Interviewer: What surface of the target does this minibinder cover?

Designer: A mostly helical face of a PIN domain-containing protein from Bacteroidota, where hydrophobic side chains lie among acidic ones. All structures here are modelled, and all binding outcomes are computed from them rather than measured.

Interviewer: The target sequence is: MAKGYLIDTSAVIKYLNGTFPEKSLERLDRILDKESIVSFITEIELQVWNPPNAQDIEIYLQFIMGSTVLGIEESIIQETIRIRKNYNLKLPDALIAATAMVYKLTLVADNDKDFLRVPSLKYLNPKEV

The starting binder is: DEDIELFKRKFHEKARERGRVIVANIKRVKGPERDYYFVLLFMRAPGNSPVAVNVAVPEDAGDLEEIAEELVEFLVELHEERVRRLEELRRQ

Backbone model:
Amino acid sequence: MAKGYLIDTSAVIKYLNGTFPEKSLERLDRILDKESIVSFITEIELQVWNPPNAQDIEIYLQFIMGSTVLGIEESIIQETIRIRKNYNLKLPDALIAATAMVYKLTLVADNDKDFLRVPSLKYLNPKEV
Amino acid sequence: DEDIELFKRKFHEKARERGRVIVANIKRVKGPERDYYFVLLFMRAPGNSPVAVNVAVPEDAGDLEEIAEELVEFLVELHEERVRRLEELRRQ
């Protein structure tokens, strides 16, 4: 019984730019068709990053407008502190992982190096079908 | 719910008829006098990046199948224009 997915910034960018393998894009199609849930960190990062085609910024804005954006709250702060202390993830990654864990969501990302180090984090890489 | 599932199915049907993959993420949102469907649409062809639109549709706007068809046709035109533009830029 799936509780849902939280999609990391790099996974969103690769989907919107079409730079994932087609099978990975198809998996994200199914996830996004049901729900689009991101952290406020992703909301910020999508607007800071400069896409190769500057006109694609409109696509990112449309994605954000239609997404459920999860904000900061005390439980996420406490879980972020724990993750930082025990696994030494950088703050943005620790915040995203903490958000997924607090909301009991599976984190969708393409960053095995950092996220596989976090026990109890449910993690899915679209490339590793 | 039932109307959301019908709406999503119509988006998928109409996009498939045009050789496209569509994401139709639909939520019912309460408004001051009526409810709305908030619809996040992505449309792509295999091998291409998507185009996207986010639309608010009043629940009483009419026939959901007709609305889905109109939005799909709009997205197809938008996607075709984007492809033509990218091809023109590569030729320069």

Up, down or flat: how does R44Y affect binding?

Designer: Far down, in the prediction. R44, on the binder's second strand, forms salt bridges with target E22 and D29 and rests against target L25. The tyrosine candidate has no reliable placement, probably because a neutral ring cannot pair with those acids.

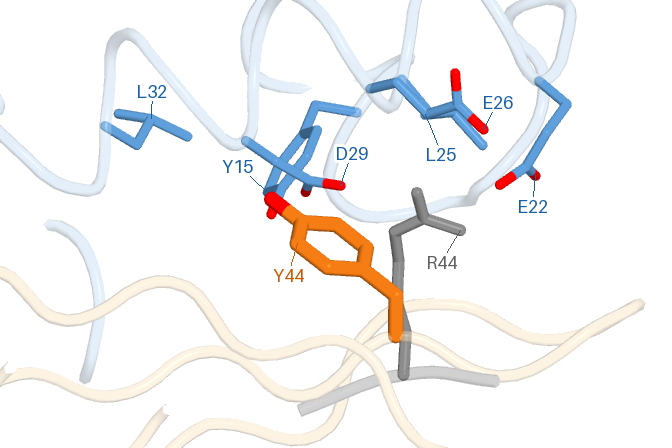
R44Y is overlaid on the earlier pose near target E22, L25 and D29, with the old side chain gray, the new one orange and target residues blue. Throughout, dashed lines are the polar contacts of just the one model drawn; only those that persist from model to model count as bonds in the text.

Interviewer: Does the binder attach better after F42S?

Designer: No, it is predicted to attach far less well. F42, also on the second strand, sits against target Y15, L16 and F63. With serine, no convincing complex emerges, suggesting that a small polar group cannot cover this hydrophobic patch.

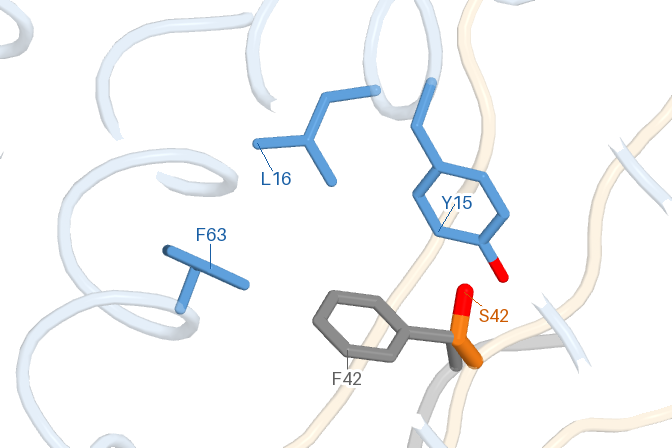
F42S is overlaid on the earlier pose beside target Y15, L16 and F63.

Interviewer: Is K8E a stronger binder, a weaker one, or no change?

Designer: A much weaker one, as modelled. From the binder's first helix, K8 makes a salt bridge with target D33 and a hydrogen bond to its backbone. Glutamate leaves the binding mode uncertain, plausibly because the acids repel each other.

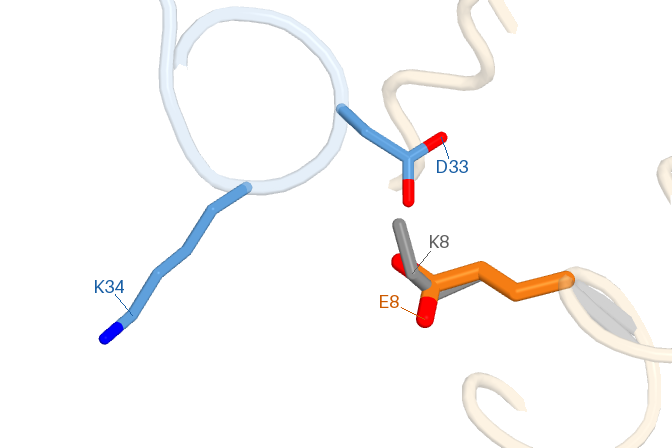
K8E is overlaid on the earlier pose beside target D33 and K34.

Interviewer: What is the impact of P50A on binding strength?

Designer: Predicted strength increases, making this the best design so far. In a binder loop, P50 leans on target L16. Alanine keeps that contact and adds a backbone-to-backbone hydrogen bond with it, perhaps because alanine has the amide hydrogen that proline lacks. Binder F42, G47 and R82 also gain contacts with target L32, E22 and L16, respectively.

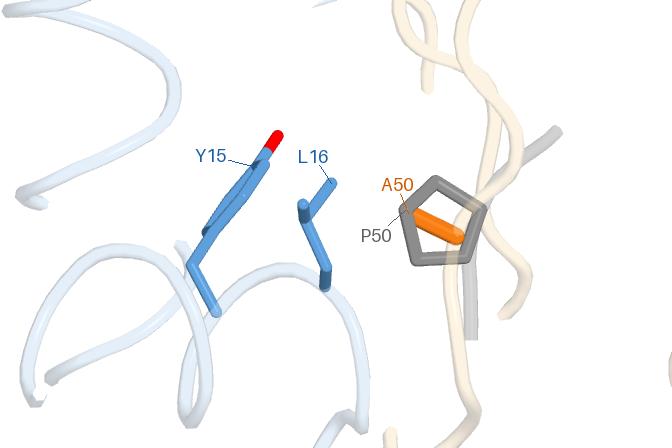
P50A is shown with target Y15 and L16.

Interviewer: With P50A carried forward, does R44K send binding up, down or nowhere?

Designer: Sharply down, by the prediction. Binder R44 lies against target Y15 and L25 while bridging to E22 and D29, and the lysine candidate cannot be placed with confidence. Charge alone seems insufficient, and arginine's longer reach and broad, forked tip may be needed.

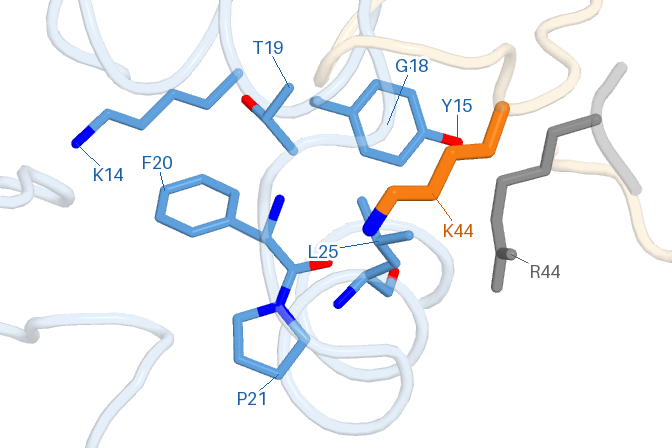
R44K is overlaid on the earlier pose near target Y15, P21 and L25.

Interviewer: Does F42I make it attach better than before?

Designer: Yes, far better in the model, and the mutation stays. Isoleucine keeps target Y15 and F63 but gives up phenylalanine's contacts with L16 and L32, while binder N54 settles against target M65. A compact hydrophobic group may let the surfaces fit more closely while supplying the nonpolar cover that serine cannot.

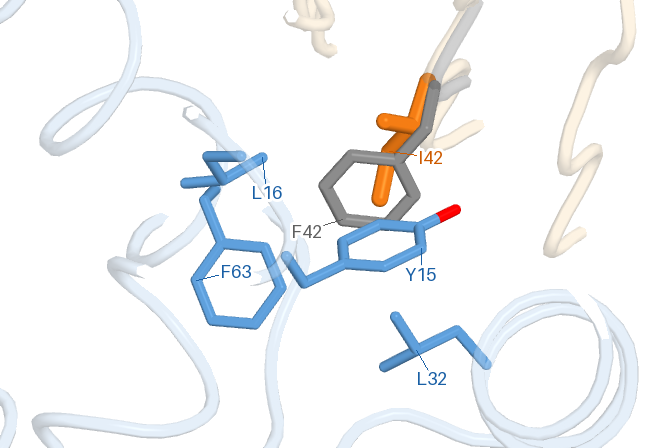
F42I is shown among target Y15, L16, L32 and F63.

Interviewer: On top of P50A/F42I, where does R82T belong: stronger, weaker or unchanged?

Designer: Weaker, as computed. From the binder's second helix, R82 forms a salt bridge with target D56, hydrogen bonds to N17 and the L16 backbone, and lies against I59. Threonine only grazes target Q55, and binder L89 loses target N53. It is probably too short to span that network.

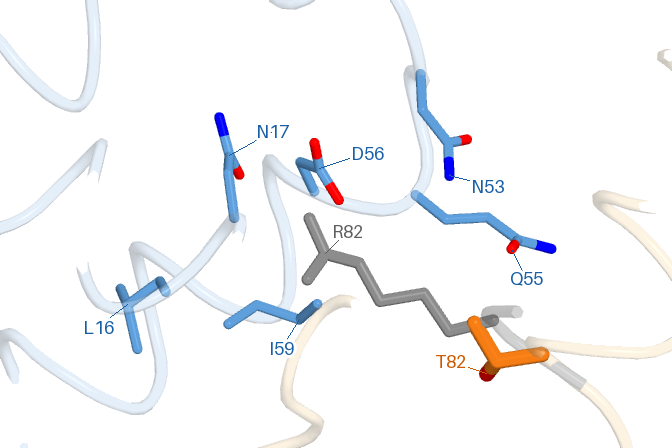
R82T is shown with target L16, N17, Q55, D56 and I59.

Interviewer: What does A24H do to binding strength?

Designer: Predicted strength decreases greatly. A24, on the binder's first strand, hydrogen bonds through its backbone to target D33. Histidine has the same backbone, yet yields no trustworthy pose, so its bulk may disturb how the strand sits.

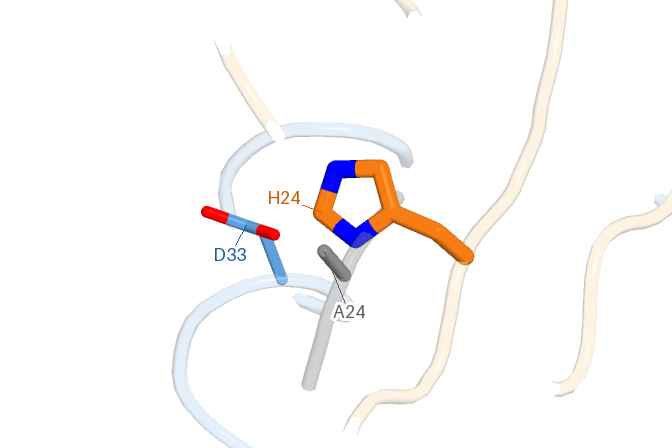
A24H is shown beside target D33.

Interviewer: Up, down or flat for N48G?

Designer: Up, in the prediction, so it joins the best design so far. In the binder's loop, asparagine only brushes target N17 and G18, and glycine only brushes G18 and L25. Binder N54 gains contact with target G66. The loop's own contacts explain little, though glycine's backbone freedom may help it settle.

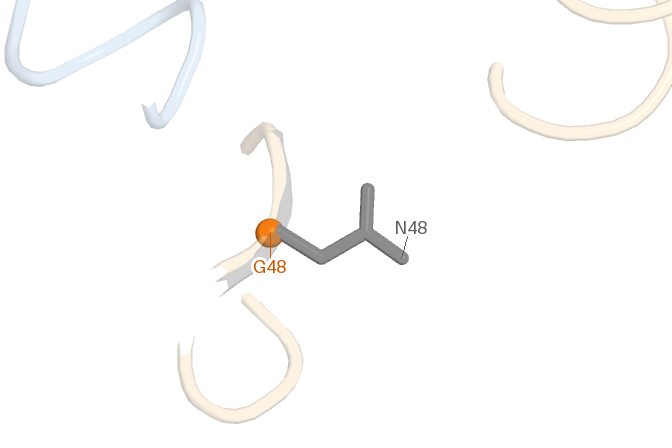
N48G is shown with no target residue close enough to be drawn.

Interviewer: Does adding P46R to P50A/F42I/N48G improve attachment?

Designer: No, predicted attachment is about as before, so proline stays. This binder loop position goes from scarcely reaching target E22 to lying against it in a salt bridge. Competition from water and the cost of ordering a flexible side chain may cancel the gain.

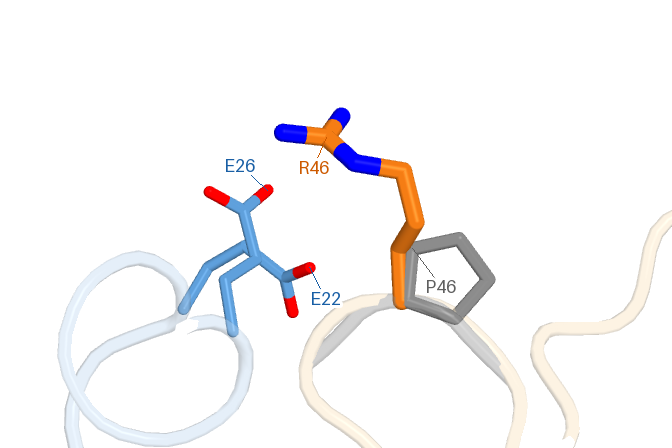
P46R is shown with target E22 and E26.

Interviewer: Which bin takes L86Y: stronger, weaker or no change?

Designer: No change is predicted, and leucine is kept. L86, on the binder's second helix, hardly meets target N53 and D56. Tyrosine rests on the former and hydrogen bonds to the latter, but these added contacts apparently bring little net benefit.

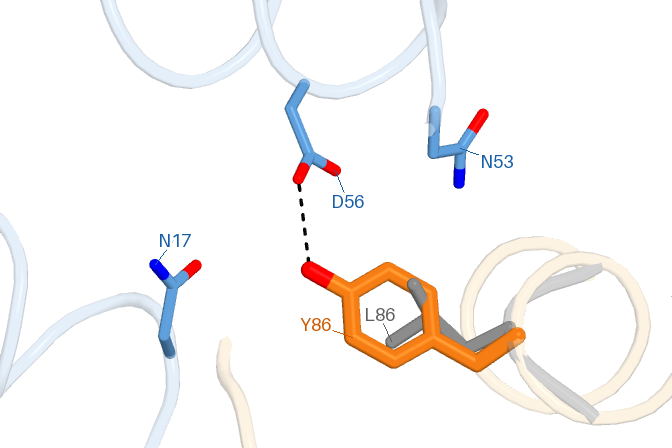
L86Y is shown with target N17, N53 and D56.

Interviewer: How does K8R affect binding strength?

Designer: Computed strength is essentially unaffected, and lysine stays. Arginine lies against target D33 without lysine's salt bridge or hydrogen bond, and binder L40 and N54 lose target F63 and G66, respectively. Taken with K8E, this suggests that a compatible charge matters more than the exact bonds.

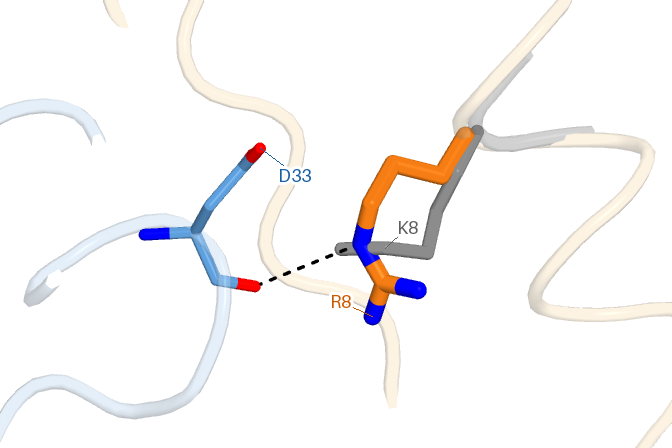
K8R is shown beside target D33.

Interviewer: Is binding up, down or flat with V23R?

Designer: Far down, as modelled. V23, on the binder's first strand, nestles against target D29, L32 and D33. Arginine still touches the aspartates and hydrogen bonds to the D29 backbone, but loses L32, while binder A24 loses its bond to target D33. Even beside acids, a snug fit seems to outweigh a positive charge.

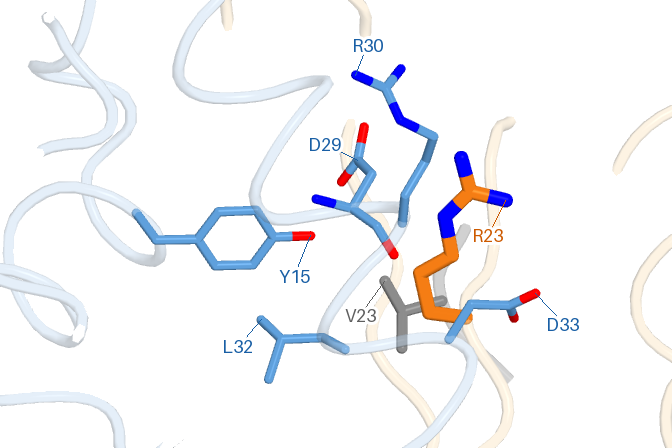
V23R is shown with target D29, L32 and D33.

Interviewer: Does the binder hold on better after L89A?

Designer: No, it is expected to hold about as before, and the mutation is not kept. L89, on the binder's second helix, touches target N53, whereas alanine has no lasting contact. That packing appears dispensable.

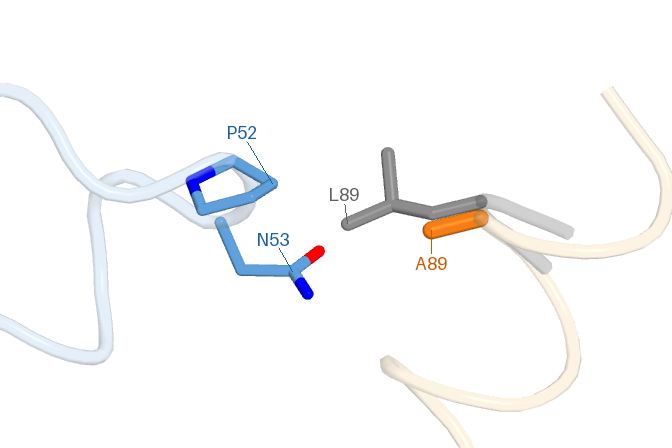
L89A is shown with target P52 and N53.

Interviewer: How would you sort V23L: stronger, weaker or the same?

Designer: Much weaker, by the prediction. The binder shifts, and leucine meets target F63 and G66 instead of D29, L32 and D33. Binder H12 and R16 gain contacts with target D33, as does binder R20 with target E22, but binder K8 and A24 lose their bonds to D33. Even a slightly larger hydrophobic side chain seems not to fit valine's place.

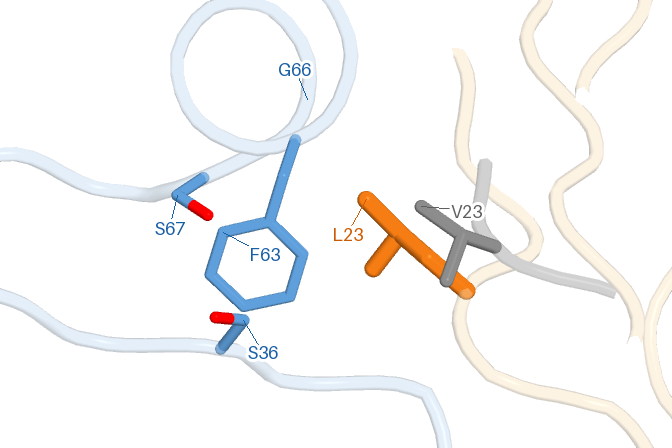
V23L is shown near target F63 and G66, with the old binder overlaid on the new pose.

Interviewer: What impact does R85E have on binding strength?

Designer: Predicted strength is about the same, so arginine remains. R85, on the binder's second helix, touches and hydrogen bonds to target Q55. Glutamate keeps only the packing, and binder L86 gains contact with target N53. The charge reversal may be tolerated because the partner is neutral.

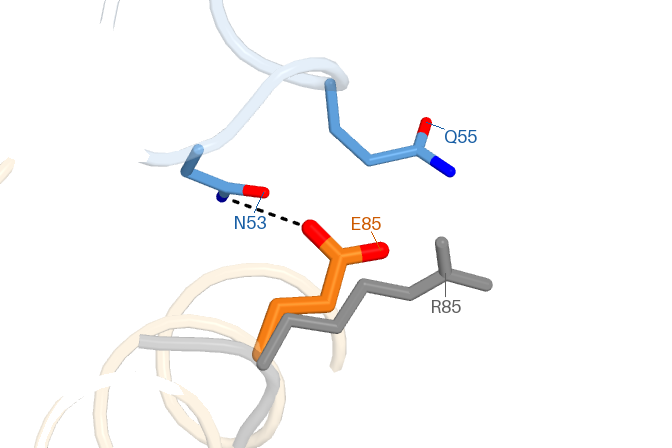
R85E is shown with target N53 and Q55.

Interviewer: Up, down or flat with S49A?

Designer: Steeply down, as computed. S49, in the binder's loop, sits against target N17, while alanine only skims L16 and N17. The hydroxyl may help shape the loop, but the contacts alone do not explain so large a drop.

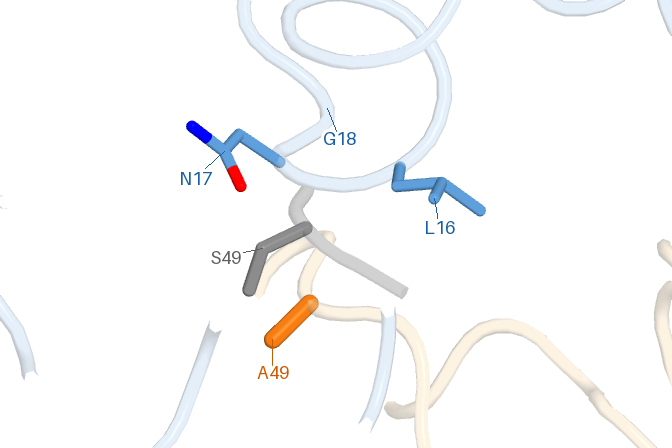
S49A is shown with target L16, N17 and G18.

Interviewer: Is attachment better after V23E?

Designer: No, predicted attachment is far poorer. Valine's fit against target D29, L32 and D33 gives way to no dependable arrangement. Glutamate probably combines excess length with repulsion from the aspartates.

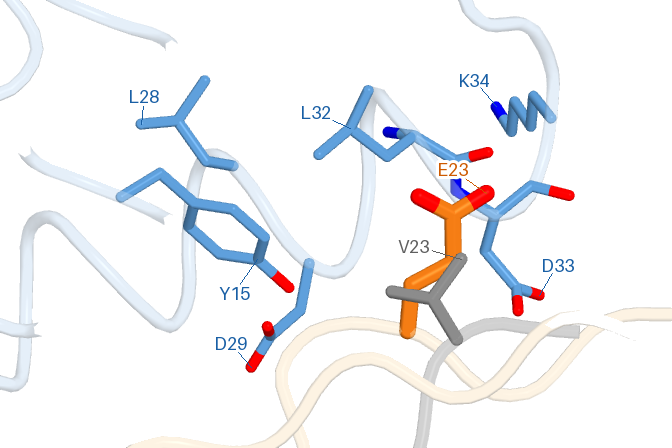
V23E is overlaid on the earlier pose near target D29, L32 and D33.

Interviewer: Which candidate ranks best overall?

Designer: F42I/N48G/P50A, which has a confidently modelled interface and is predicted to bind far better than the start. Its sequence is: DEDIELFKRKFHEKARERGRVIVANIKRVKGPERDYYFVLLIMRAPGGSAVAVNVAVPEDAGDLEEIAEELVEFLVELHEERVRRLEELRRQ

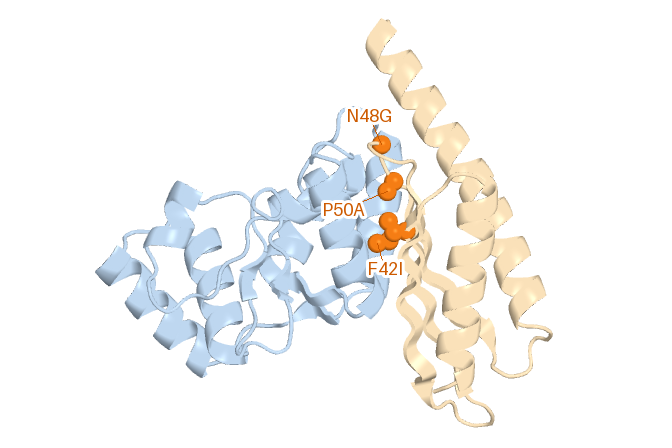
The whole complex shows the target in pale blue and the binder in pale orange, with F42I/N48G/P50A as orange spheres.

Interviewer: What does this target want from a binder?

Designer: The predictions favor arginine at binder position 44, facing target E22 and D29, and at 82, reaching target D56 and N17, with lysine or arginine at 8 beside target D33. They favor compact, branched hydrophobic side chains as well: valine at 23 against target L32, and isoleucine at 42 against target Y15 and F63. Small residues suit the rest, with alanine at 24 and 50, where the binder's backbone makes hydrogen bonds, glycine at 48 and serine at 49.

They disfavor acids at binder positions 8 and 23, larger side chains at 23 and 24, serine at 42, alanine at 49, threonine at 82 and even lysine at 44. The mutations at 46, 85, 86 and 89 make little predicted difference, so fit at the main anchors appears to matter more than adding contacts around them.